# Engineering an antibody Fv against a DUF551 protein

The target was a DUF551 domain-containing protein, or possibly one domain of it.

Target sequence: MIDEKKITEASDAYIGYPKEVDEGVETSMRRDAFRAGVEWFKQALWHDASEEPQVAKQILVQWLNEGEVDYEVDWVYPGVDWCIYVKNNNIIKWCYIDNLH

Starting Fv: VH: EVQLQQSGAELVRPGASVKLSCKASGYISYKFDLHWVKQTPVHGLEWIGAILPRYRQTVYNQKFKGKATLTADISSTTAYMELRSLTSEDSAVYFCISENKVENLEYWGQGTTLTVSS VL: DIVMTQSPSSLAVSAGEKVTLSCKSSQSLSYEDDPEVFLAWYQQKPGLSPTLLIYWASNRYSGVPDRFTGSGSGTDFTLTITSVQAEDLAVYYCKQYFSLDTFGGGTKLEIK

Computed backbone of the complex, before any changes:
């Protein structure tokens, strides 16, 4: 999960000043559009572990490490059983690495 | 940084089984997969299969299912390939390969020559 | 299974010449709209293990000299050696890894 504090910091950097400064309607709408774009990207980027990726692709996975979300880069091997992989490694979400460029 | 030391040449009779070994040294992690490849003058290089530690799975070329069995001993960092019901067609040089596809790293063993002779 | 076909089966050239080796696959080695091509080239010198030269069709492996260039897309791939040297005497294999790995039959390069 992307940290909300980091999203806020990025939004402030894009606008050029912190939100707590009194800002006009246009600036507030641009800040809202930035955050909406971030949320759309988060939804489009991550796939649920029940969806099987294309083979031979490099992926970033989210997995549960003793109750905490952790990240790992894997390569999807042709011929493996995805469901077993997900179960054995506690995978919850994934995305293609090329979607992060 | 990974070195693979394969077992020595084998001379065996048809119908027997043989177990070839491949010992890894240097940096090894569960992200390194271990492949086996057969080389003959007639067919060149043929991929046999791979042990995938991160996946806790082994995948095989269908041609070698029933012929080859891949196993590994994590405590000794040694992989094994057992070839059964040997025939002259199994005479070849066999390579083990340690591969990390994520980092595009690949290391080959020196090869083991297997001769099946009546 | 994806069939890999290499040509020629062998050739001999003089040192300093340019060589182009061909590899063809029975199907595309990339997904639609993706630039990645799942093809590798290997060099095997006499008496030695194969070594990786090129991955993703055109990326040189660490330590591979600039004279080795991979190219191609779809089903047609080439390995080019610009200014062949004596130590380039080897058999060259292509391999696809779009599906379960399959190798081409190899091209033997000899130096006259």
């Amino acid at each position: 999960m992307i940290d909300e504090k980091k999203i806020t910091e990025a939004s402030d950097a894009y606008i050029g000043y912190p939100k707590e400064v009194d800002e006009g309607v246009e600036t507030s709408m641009r800040r809202d559009a930035f955050r909406a774009g971030v949320e759309w990207f988060k939804q489009a980027l991550w796939h649920d572990a029940s969806e099987e990726p294309q083979v031979a692709k490099q992926i970033l996975v989210q997995w549960l490490n003793e109750g905490e979300v952790d990240y790992e880069v894997d390569w999807v091997y042709p011929g493996v059983d995805w469901c077993i992989y997900v179960k054995n490694n506690n995978i919850i979400k994934w995305c293609y690495i090329d979607n992060l460029h | 940084e990974v070195q693979l030391q394969q077992s020595g040449a084998e001379l065996v009779r048809p119908g027997a089984s043989v177990k070839l070994s491949c010992k890894a040294s240097g940096y090894i992690s569960y992200k390194f997969d271990l492949h086996w490849v057969k080389q003959t003058p007639v067919h060149g290089l043929e991929w046999i299969g791979a042990i995938l530690p991160r996946y806790r799975q082994t995948v095989y070329n269908q041609k070698f299912k029933g012929k080859a069995t891949l196993t590994a001993d994590i405590s000794s960092t040694t992989a094994y390939m057992e070839l059964r019901s040997l025939t002259s067609e199994d005479s070849a040089v066999y390579f083990c390969i340690s591969e990390n596809k994520v980092e595009n790293l690949e290391y080959w063993g020196q090869g083991t020559t297997l001769t099946v002779s009546s | 299974d994806i069939v890999m076909t290499q040509s020629p089966s062998s050739l001999a050239v003089s040192a300093g010449e340019k060589v182009t080796l061909s590899c063809k696959s029975s199907q595309s080695l990339s997904y639609e709209d993706d630039p990645e091509v799942f093809l590798a080239w290997y060099q095997q010198k006499p008496g030695l293990s194969p070594t990786l030269l090129i991955y993703w069709a055109s990326n040189r492996y660490s330590g591979v000299p600039d004279r080795f260039t991979g190219s191609g897309s779809g089903t047609d791939f080439t390995l080019t050696i610009t200014s062949v040297q004596a130590e380039d005497l080897a058999v060259y294999y292509c391999k696809q890894y779009f599906s379960l790995d399959t190798f081409g039959g190899g091209t033997k390069l000899e130096i006259k």

The site centred on a strand carrying acidic Glu72 and Asp74 and the following loop, with Trp75, Tyr77 and Val80. A second loop around Ala56 and a helix bearing Tyr85 and Asn88 flanked it.

Prefixes H: and L: mark the antibody's heavy and light chains, each numbered sequentially; unprefixed residues belong to the target. Every structure and outcome here was computed, and none was confirmed by experiment. Each step was compared with the parent sequence, the best design up to that point.

## Step 1. H:Gln57 and L:Phe98

With leucine in place of H:Gln57 and tyrosine in place of L:Phe98, the modelled interface deteriorated. In CDR-H2, the glutamine had rested against Val80, Asp81 and Ile84 and hydrogen-bonded to the Asp81 backbone, which a leucine side chain cannot do. The CDR-L3 phenylalanine had only grazed the target. The variant could not be placed reliably, so its contacts offered no explanation, and it was discarded.

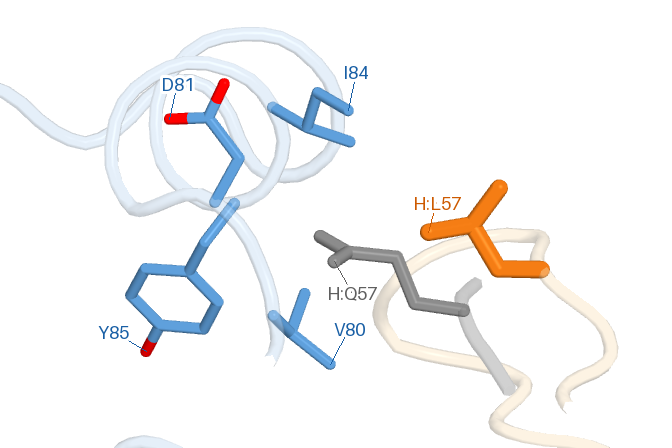
Leucine in place of H:Gln57 near Val80, Asp81, Ile84 and Tyr85, with the old side chain gray, the new one orange and target residues blue. The close-ups each come from a single predicted structure, whose polar contacts are dashed; a bond that most other predictions lack is treated as absent in the text.

## Step 2. H:Asp33 and L:Phe98

Asparagine in place of H:Asp33, together with isoleucine in place of L:Phe98, outperformed the parent sequence in silico. Before and after, the CDR-H1 residue only brushed Tyr77, and the light-chain residue only brushed Val55, Ala56 and Pro78. Removing a negative charge may have suited this partly acidic site, but the contacts did not explain the gain. Both replacements were carried forward.

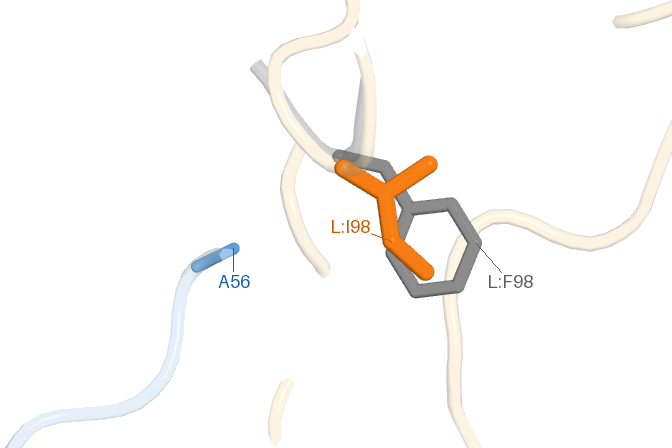
Isoleucine in place of L:Phe98, beside Ala56.

## Step 3. H:Arg54, H:Glu99 and L:Phe38

Lysine in place of H:Arg54, aspartate in place of H:Glu99 and asparagine in place of L:Phe38 were predicted to strengthen binding. The arginine had paired with Asp74 and hydrogen-bonded to Asn89. Lysine gave up Asn89 but formed salt bridges to both Glu72 and Asp74, while H:Lys31 lost its bridge to Glu72. In CDR-H3, the shorter aspartate packed against and hydrogen-bonded to Tyr77, which glutamate had scarcely reached. In CDR-L1, asparagine exchanged packing on Ala56 for a hydrogen bond to its backbone.

H:Tyr55 also gained a hydrogen bond to Asp74. Better-matched polar partners probably helped, although no single replacement could be credited. All three entered the parent sequence.

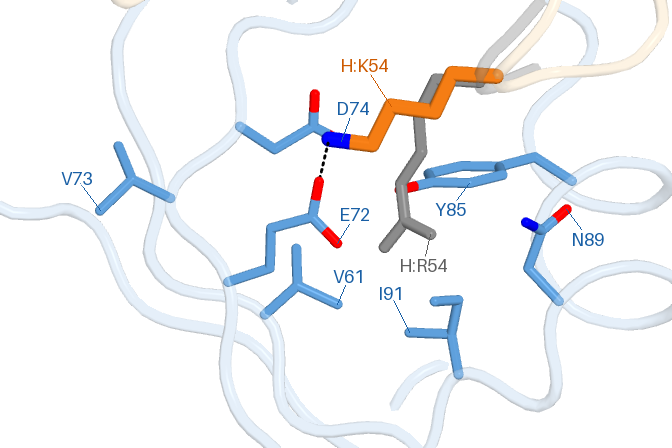
Lysine in place of H:Arg54, with Glu72, Asp74, Tyr85 and Asn89.

## Step 4. H:Leu52 and H:Thr58

The modelled interface was essentially unchanged by methionine in place of H:Leu52 and serine in place of H:Thr58. Methionine lay against Tyr77 as leucine had, suggesting that either flexible hydrophobic chain could serve. Neither threonine nor serine engaged the target steadily. The parent sequence was retained.

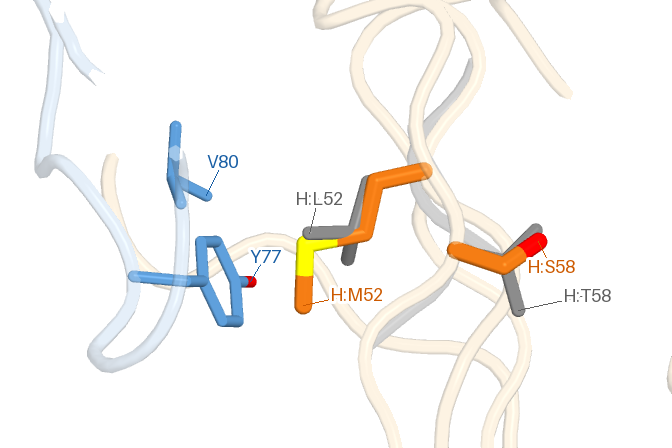
Methionine in place of H:Leu52 and serine in place of H:Thr58, with Tyr77 and Val80.

## Step 5. H:Tyr55, H:Arg56 and L:Pro35

A variant with glutamate in place of H:Tyr55, serine in place of H:Arg56 and alanine in place of L:Pro35 underperformed in silico. The tyrosine had packed against Asp74, Val80 and Tyr85 and hydrogen-bonded to Asp74 and the Trp75 backbone. Glutamate lost both bonds and brought a like charge near Asp74, probably causing repulsion. Serine lost arginine's hydrogen bond to the Asn88 backbone, and alanine added only a glancing contact with Asp98. None was kept.

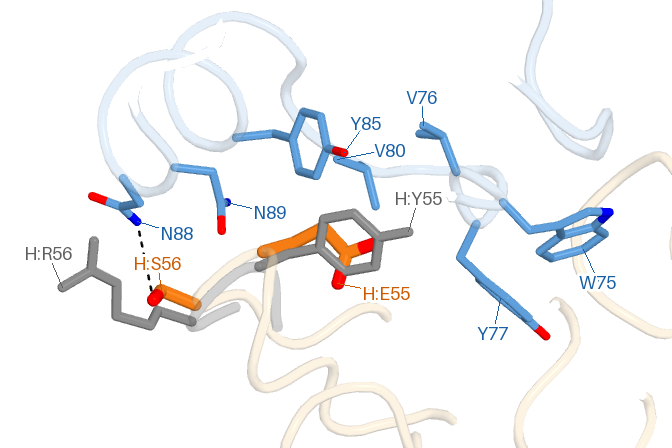
Glutamate in place of H:Tyr55 and serine in place of H:Arg56, near Trp75, Val80, Tyr85 and Asn88.

## Step 6. H:Tyr55 and H:Arg56

Leucine in place of H:Tyr55 and phenylalanine in place of H:Arg56 were predicted to weaken binding. Leucine still covered Val80 and Tyr85, and phenylalanine leaned on Asn88, but the hydrogen bonds to Asp74, Trp75 and Asn88 disappeared. Hydrophobic contact alone seemed insufficient for this stretch of CDR-H2, and the pair was rejected.

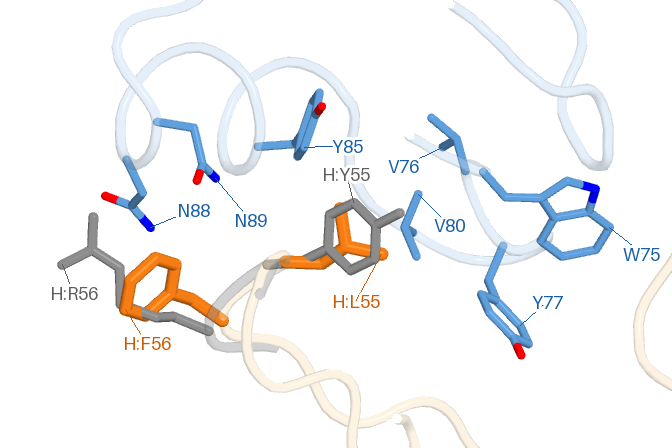
Leucine in place of H:Tyr55 and phenylalanine in place of H:Arg56, near Trp75, Val80, Tyr85 and Asn88.

## Step 7. H:Leu52 and H:Lys54

When phenylalanine was put in place of H:Leu52 and proline in place of H:Lys54, the modelled interface deteriorated. Phenylalanine reached Val80 as well as Tyr77, but H:His35 lost its packing on Tyr77. Proline made a backbone hydrogen bond to Asn89 and forfeited both of lysine's salt bridges. Losing that charge was a likely cost, even though H:Lys31 paired with Glu72 again. Neither replacement was adopted.

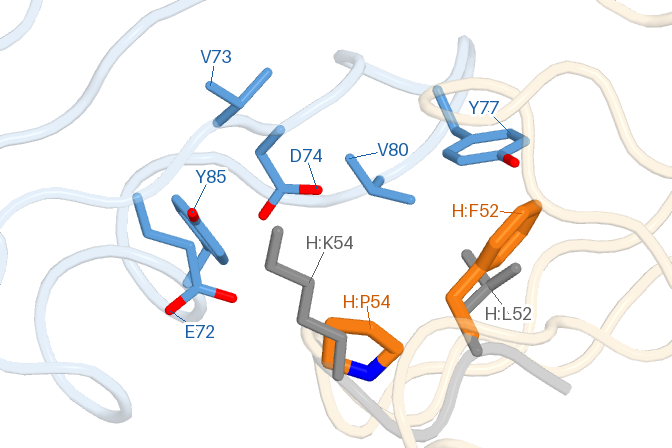
Proline in place of H:Lys54 and phenylalanine in place of H:Leu52, with Glu72, Asp74, Tyr77 and Val80.

## Step 8. H:Arg56, H:Lys101 and L:Ile98

Glycine in place of H:Arg56, glutamate in place of H:Lys101 and phenylalanine in place of L:Ile98 underperformed by a wide margin in silico. Glycine lost the bond to Asn88. In CDR-H3, lysine had lain against both Trp75 and Tyr77, whereas glutamate kept only Trp75. Aromatic rings generally suit lysine's long chain and positive charge better than a carboxylate, which may have contributed. The restored phenylalanine remained peripheral, and the variant was dropped.

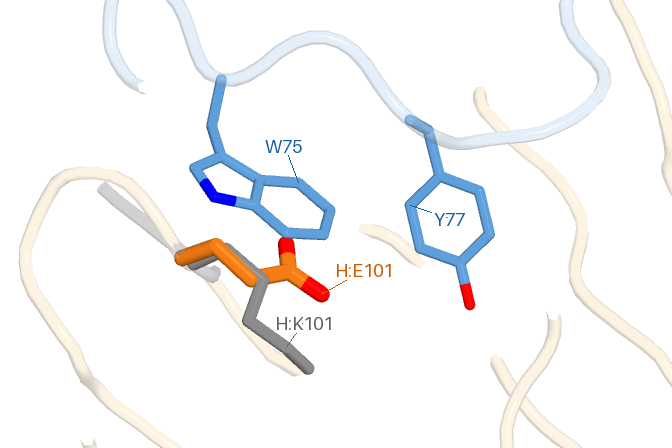
Glutamate in place of H:Lys101, with Trp75 and Tyr77.

## Step 9. H:Gln57 and L:Asn38

Predicted binding weakened sharply with phenylalanine in place of H:Gln57 and valine in place of L:Asn38. Phenylalanine added packing on Ile84 but lost the hydrogen bond to the Asp81 backbone. Valine lost the one to the Ala56 backbone and hardly met that residue. Both replacements thus removed an amide that had satisfied the target's main chain, a plausible reason for the decline. The parent sequence stood.

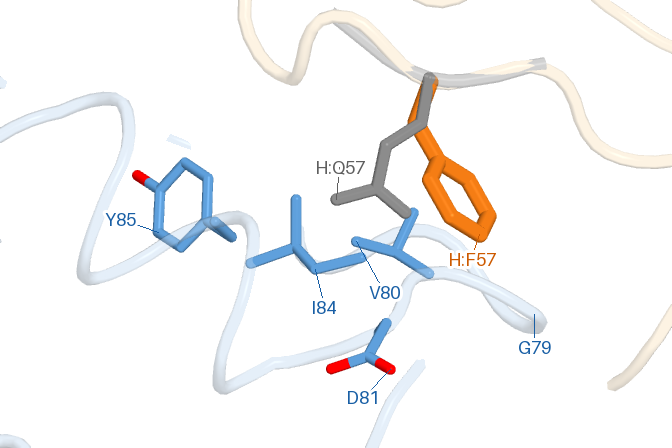
Phenylalanine in place of H:Gln57, near Val80, Asp81 and Ile84.

## Step 10. H:Asn33, H:Asp99 and H:Lys101

With alanine in place of H:Asn33, methionine in place of H:Asp99 and tryptophan in place of H:Lys101, the modelled interface deteriorated greatly. In the parent sequence, asparagine and aspartate each packed against and hydrogen-bonded to Tyr77; neither successor held any steady contact. Tryptophan still met Trp75 and Tyr77. Stripping Tyr77 of its polar partners probably mattered, and the set was rejected.

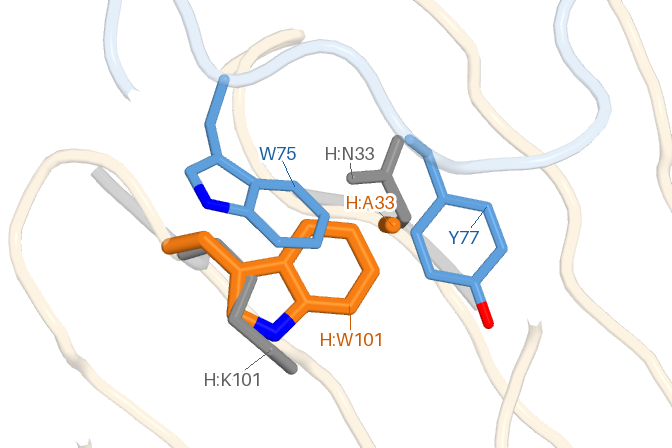
Tryptophan in place of H:Lys101 and alanine in place of H:Asn33, with Trp75 and Tyr77.

## Step 11. H:Val102 and L:Tyr31

Lysine in place of H:Val102 and threonine in place of L:Tyr31 were predicted to weaken binding substantially. Valine had sat against Val73 and Asp74, while lysine only skimmed Glu72 and Val73 and formed no salt bridge. The CDR-L1 tyrosine had packed against Gln54 and Lys57 and hydrogen-bonded to the Val55 backbone. Threonine, probably too short, kept none of these contacts. Both replacements were discarded.

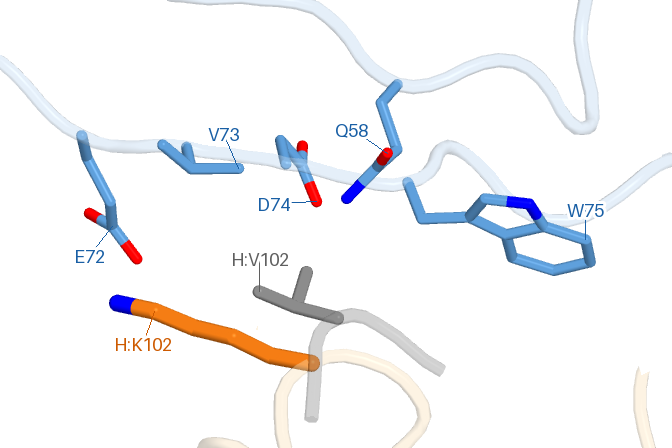
Lysine in place of H:Val102, near Glu72, Val73 and Asp74.

## Step 12. H:Lys31, H:Lys101 and L:Ile98

The combination of asparagine in place of H:Lys31, leucine in place of H:Lys101 and phenylalanine in place of L:Ile98 markedly underperformed in silico. Leucine preserved the packing on Trp75 and Tyr77, and the other two positions touched the target only faintly before and after. The contacts therefore did not explain the loss, though removing two positive charges near an acidic strand may have played a part. The variant was not kept.

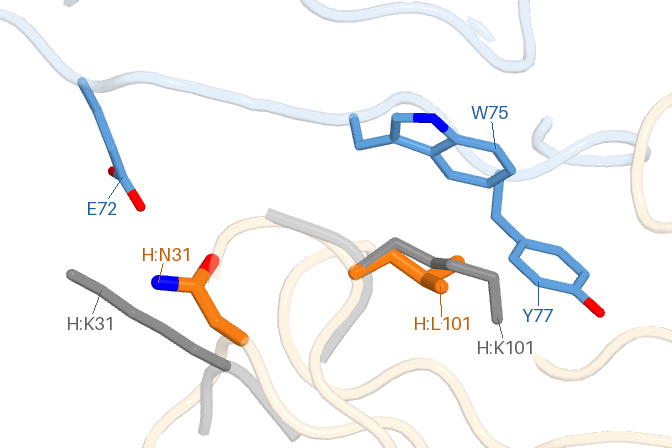
Leucine in place of H:Lys101 and asparagine in place of H:Lys31, with Glu72, Trp75 and Tyr77.

## Step 13. H:Lys101, L:Leu29 and L:Ile98

Tyrosine in place of H:Lys101, valine in place of L:Leu29 and phenylalanine in place of L:Ile98 caused a large deterioration of the modelled interface. Tyrosine retained both aromatic neighbours, L:29 had no steady contact either way, and L:98 stayed marginal. As in steps 8 and 12, the loss of lysine coincided with the return of phenylalanine, so their effects could not be separated. The parent sequence was retained.

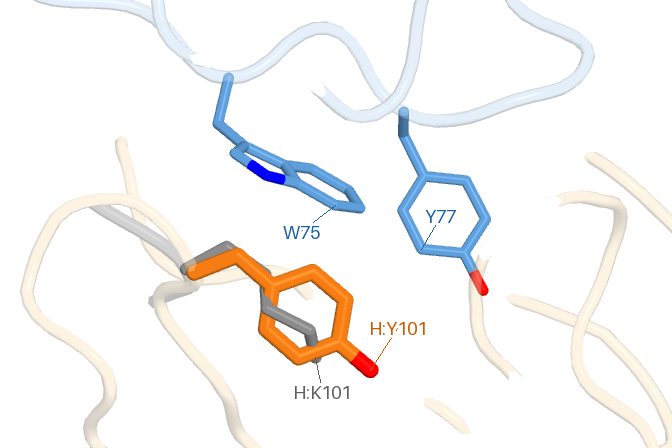
Tyrosine in place of H:Lys101, with Trp75 and Tyr77.

## Step 14. H:Leu52, H:Tyr55 and L:Asp34

Binding was predicted to weaken considerably with valine in place of H:Leu52, lysine in place of H:Tyr55 and arginine in place of L:Asp34. Valine kept Tyr77 and added Val80. Lysine reproduced much of tyrosine's role, bonding to the Trp75 backbone, covering Val80 and Tyr85, and forming a salt bridge to Asp74. Arginine, however, turned a salt bridge with Lys57 into an encounter between like charges. That repulsion or the missing aromatic ring may have been responsible, and all three were dropped.

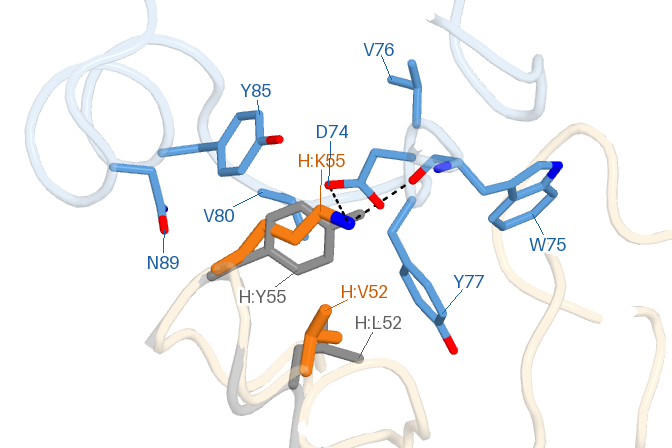
Lysine in place of H:Tyr55 and valine in place of H:Leu52, near Asp74, Trp75, Tyr77, Val80 and Tyr85.

## Step 15. H:Asp99 and L:Asn38

Glutamate in place of H:Asp99, paired with proline in place of L:Asn38, underperformed in silico. Glutamate lost aspartate's hydrogen bond and packing with Tyr77 despite its identical charge, suggesting that length mattered. Proline could not donate a hydrogen bond to the Ala56 backbone. A bond gained between H:His35 and Tyr77 apparently did not compensate, and the pair was set aside.

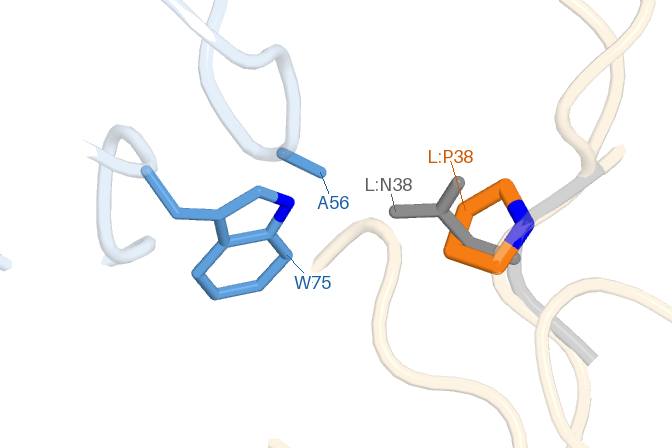
Proline in place of L:Asn38, with Ala56 and Trp75.

## Step 16. H:Arg56 and H:Asp99

The modelled interface deteriorated with asparagine in place of H:Arg56 and lysine in place of H:Asp99. Neither new residue held a steady contact, so the hydrogen bonds to Asn88 and Tyr77 were lost. Polarity alone seemed inadequate without the appropriate reach and shape. Neither replacement was carried forward.

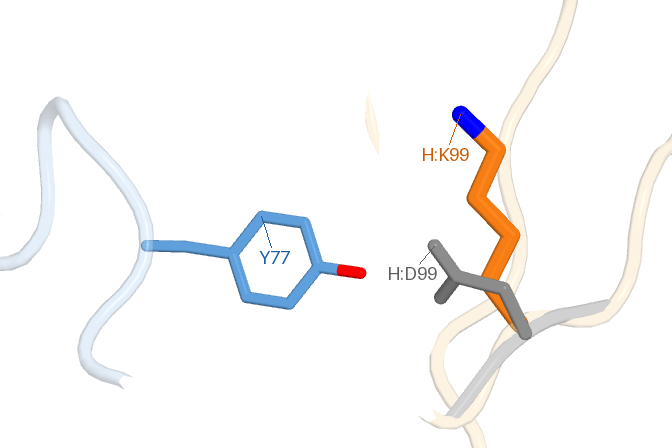
Lysine in place of H:Asp99, with Tyr77.

## Step 17. H:Leu34, H:Thr58 and L:Glu36

Methionine in place of H:Leu34, serine in place of H:Thr58 and asparagine in place of L:Glu36 left predicted binding about level. Neither heavy-chain position engaged the target, before or after. Asparagine removed a like charge near Asp98 and grazed His101, but L:Asp34 lost its salt bridge to Lys57. These effects may have cancelled, or both may have been small. The parent sequence was kept.

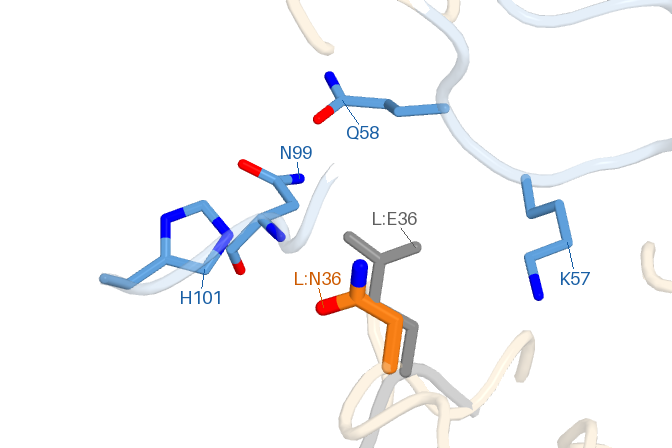
Asparagine in place of L:Glu36, near Lys57, Gln58, Asn99 and His101.

## Step 18. H:Val102 and L:Tyr97

With proline in place of H:Val102 and glycine in place of L:Tyr97, the design underperformed severely in silico. Proline met Trp75 instead of Val73 and Asp74. Glycine removed the CDR-L3 ring that had packed against Trp75, and L:Asn38 lost its bond to Ala56. Both replacements may also have disturbed loop shape, since proline restricts a backbone and glycine loosens it. They were rejected.

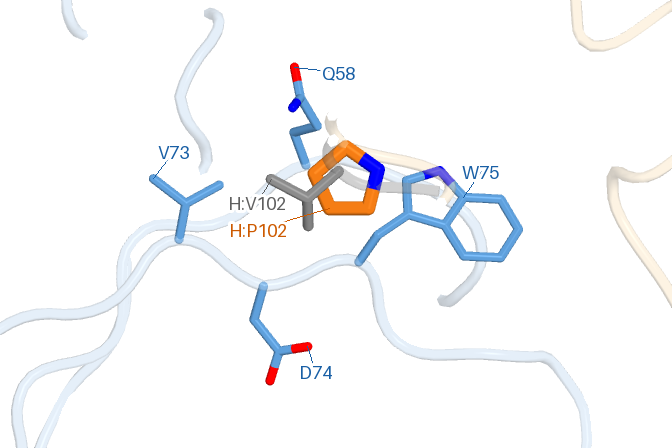
Proline in place of H:Val102, near Val73, Asp74 and Trp75.

## The resulting design

The best design came from step 3 and carried H:Asn33, H:Lys54, H:Asp99, L:Asn38 and L:Ile98. It far outperformed the starting Fv in silico, although its interface was predicted with only moderate confidence.

Final Fv: VH: EVQLQQSGAELVRPGASVKLSCKASGYISYKFNLHWVKQTPVHGLEWIGAILPKYRQTVYNQKFKGKATLTADISSTTAYMELRSLTSEDSAVYFCISDNKVENLEYWGQGTTLTVSS VL: DIVMTQSPSSLAVSAGEKVTLSCKSSQSLSYEDDPEVNLAWYQQKPGLSPTLLIYWASNRYSGVPDRFTGSGSGTDFTLTITSVQAEDLAVYYCKQYISLDTFGGGTKLEIK

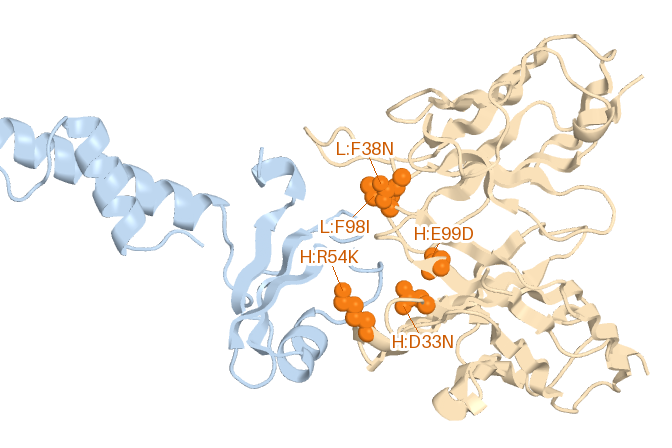
The whole final complex, with the target pale blue, the binder pale orange and side chains that differ from the start as orange spheres.

## What the target asks of a binder

Because replacements always came in groups, the preferences at individual positions remained inferences.

Around Tyr77, the predictions favored short hydrogen-bonding side chains, H:Asn33 and H:Asp99, beside leucine or methionine at H:52. They favored H:Lys101 across Trp75 and Tyr77, with L:Tyr97 also against Trp75. Along the acidic strand, they favored a positive charge at H:54 for Glu72 and Asp74, and compact H:Val102 against Val73. H:Tyr55 suited a spot offering both hydrogen bonds and packing on Val80 and Tyr85.

The predictions also favored side chains able to bond with the target's backbone: H:Arg56 with Asn88, H:Gln57 with Asp81, L:Tyr31 with Val55 and L:Asn38 with Ala56. Isoleucine at L:98 accompanied the better designs, for no clear structural reason.

They disfavored trading these hydrogen bonds for hydrophobic bulk, shrinking the contacting tyrosines, replacing H:Lys101, and placing a negative charge beside Asp74 or a positive one beside Lys57.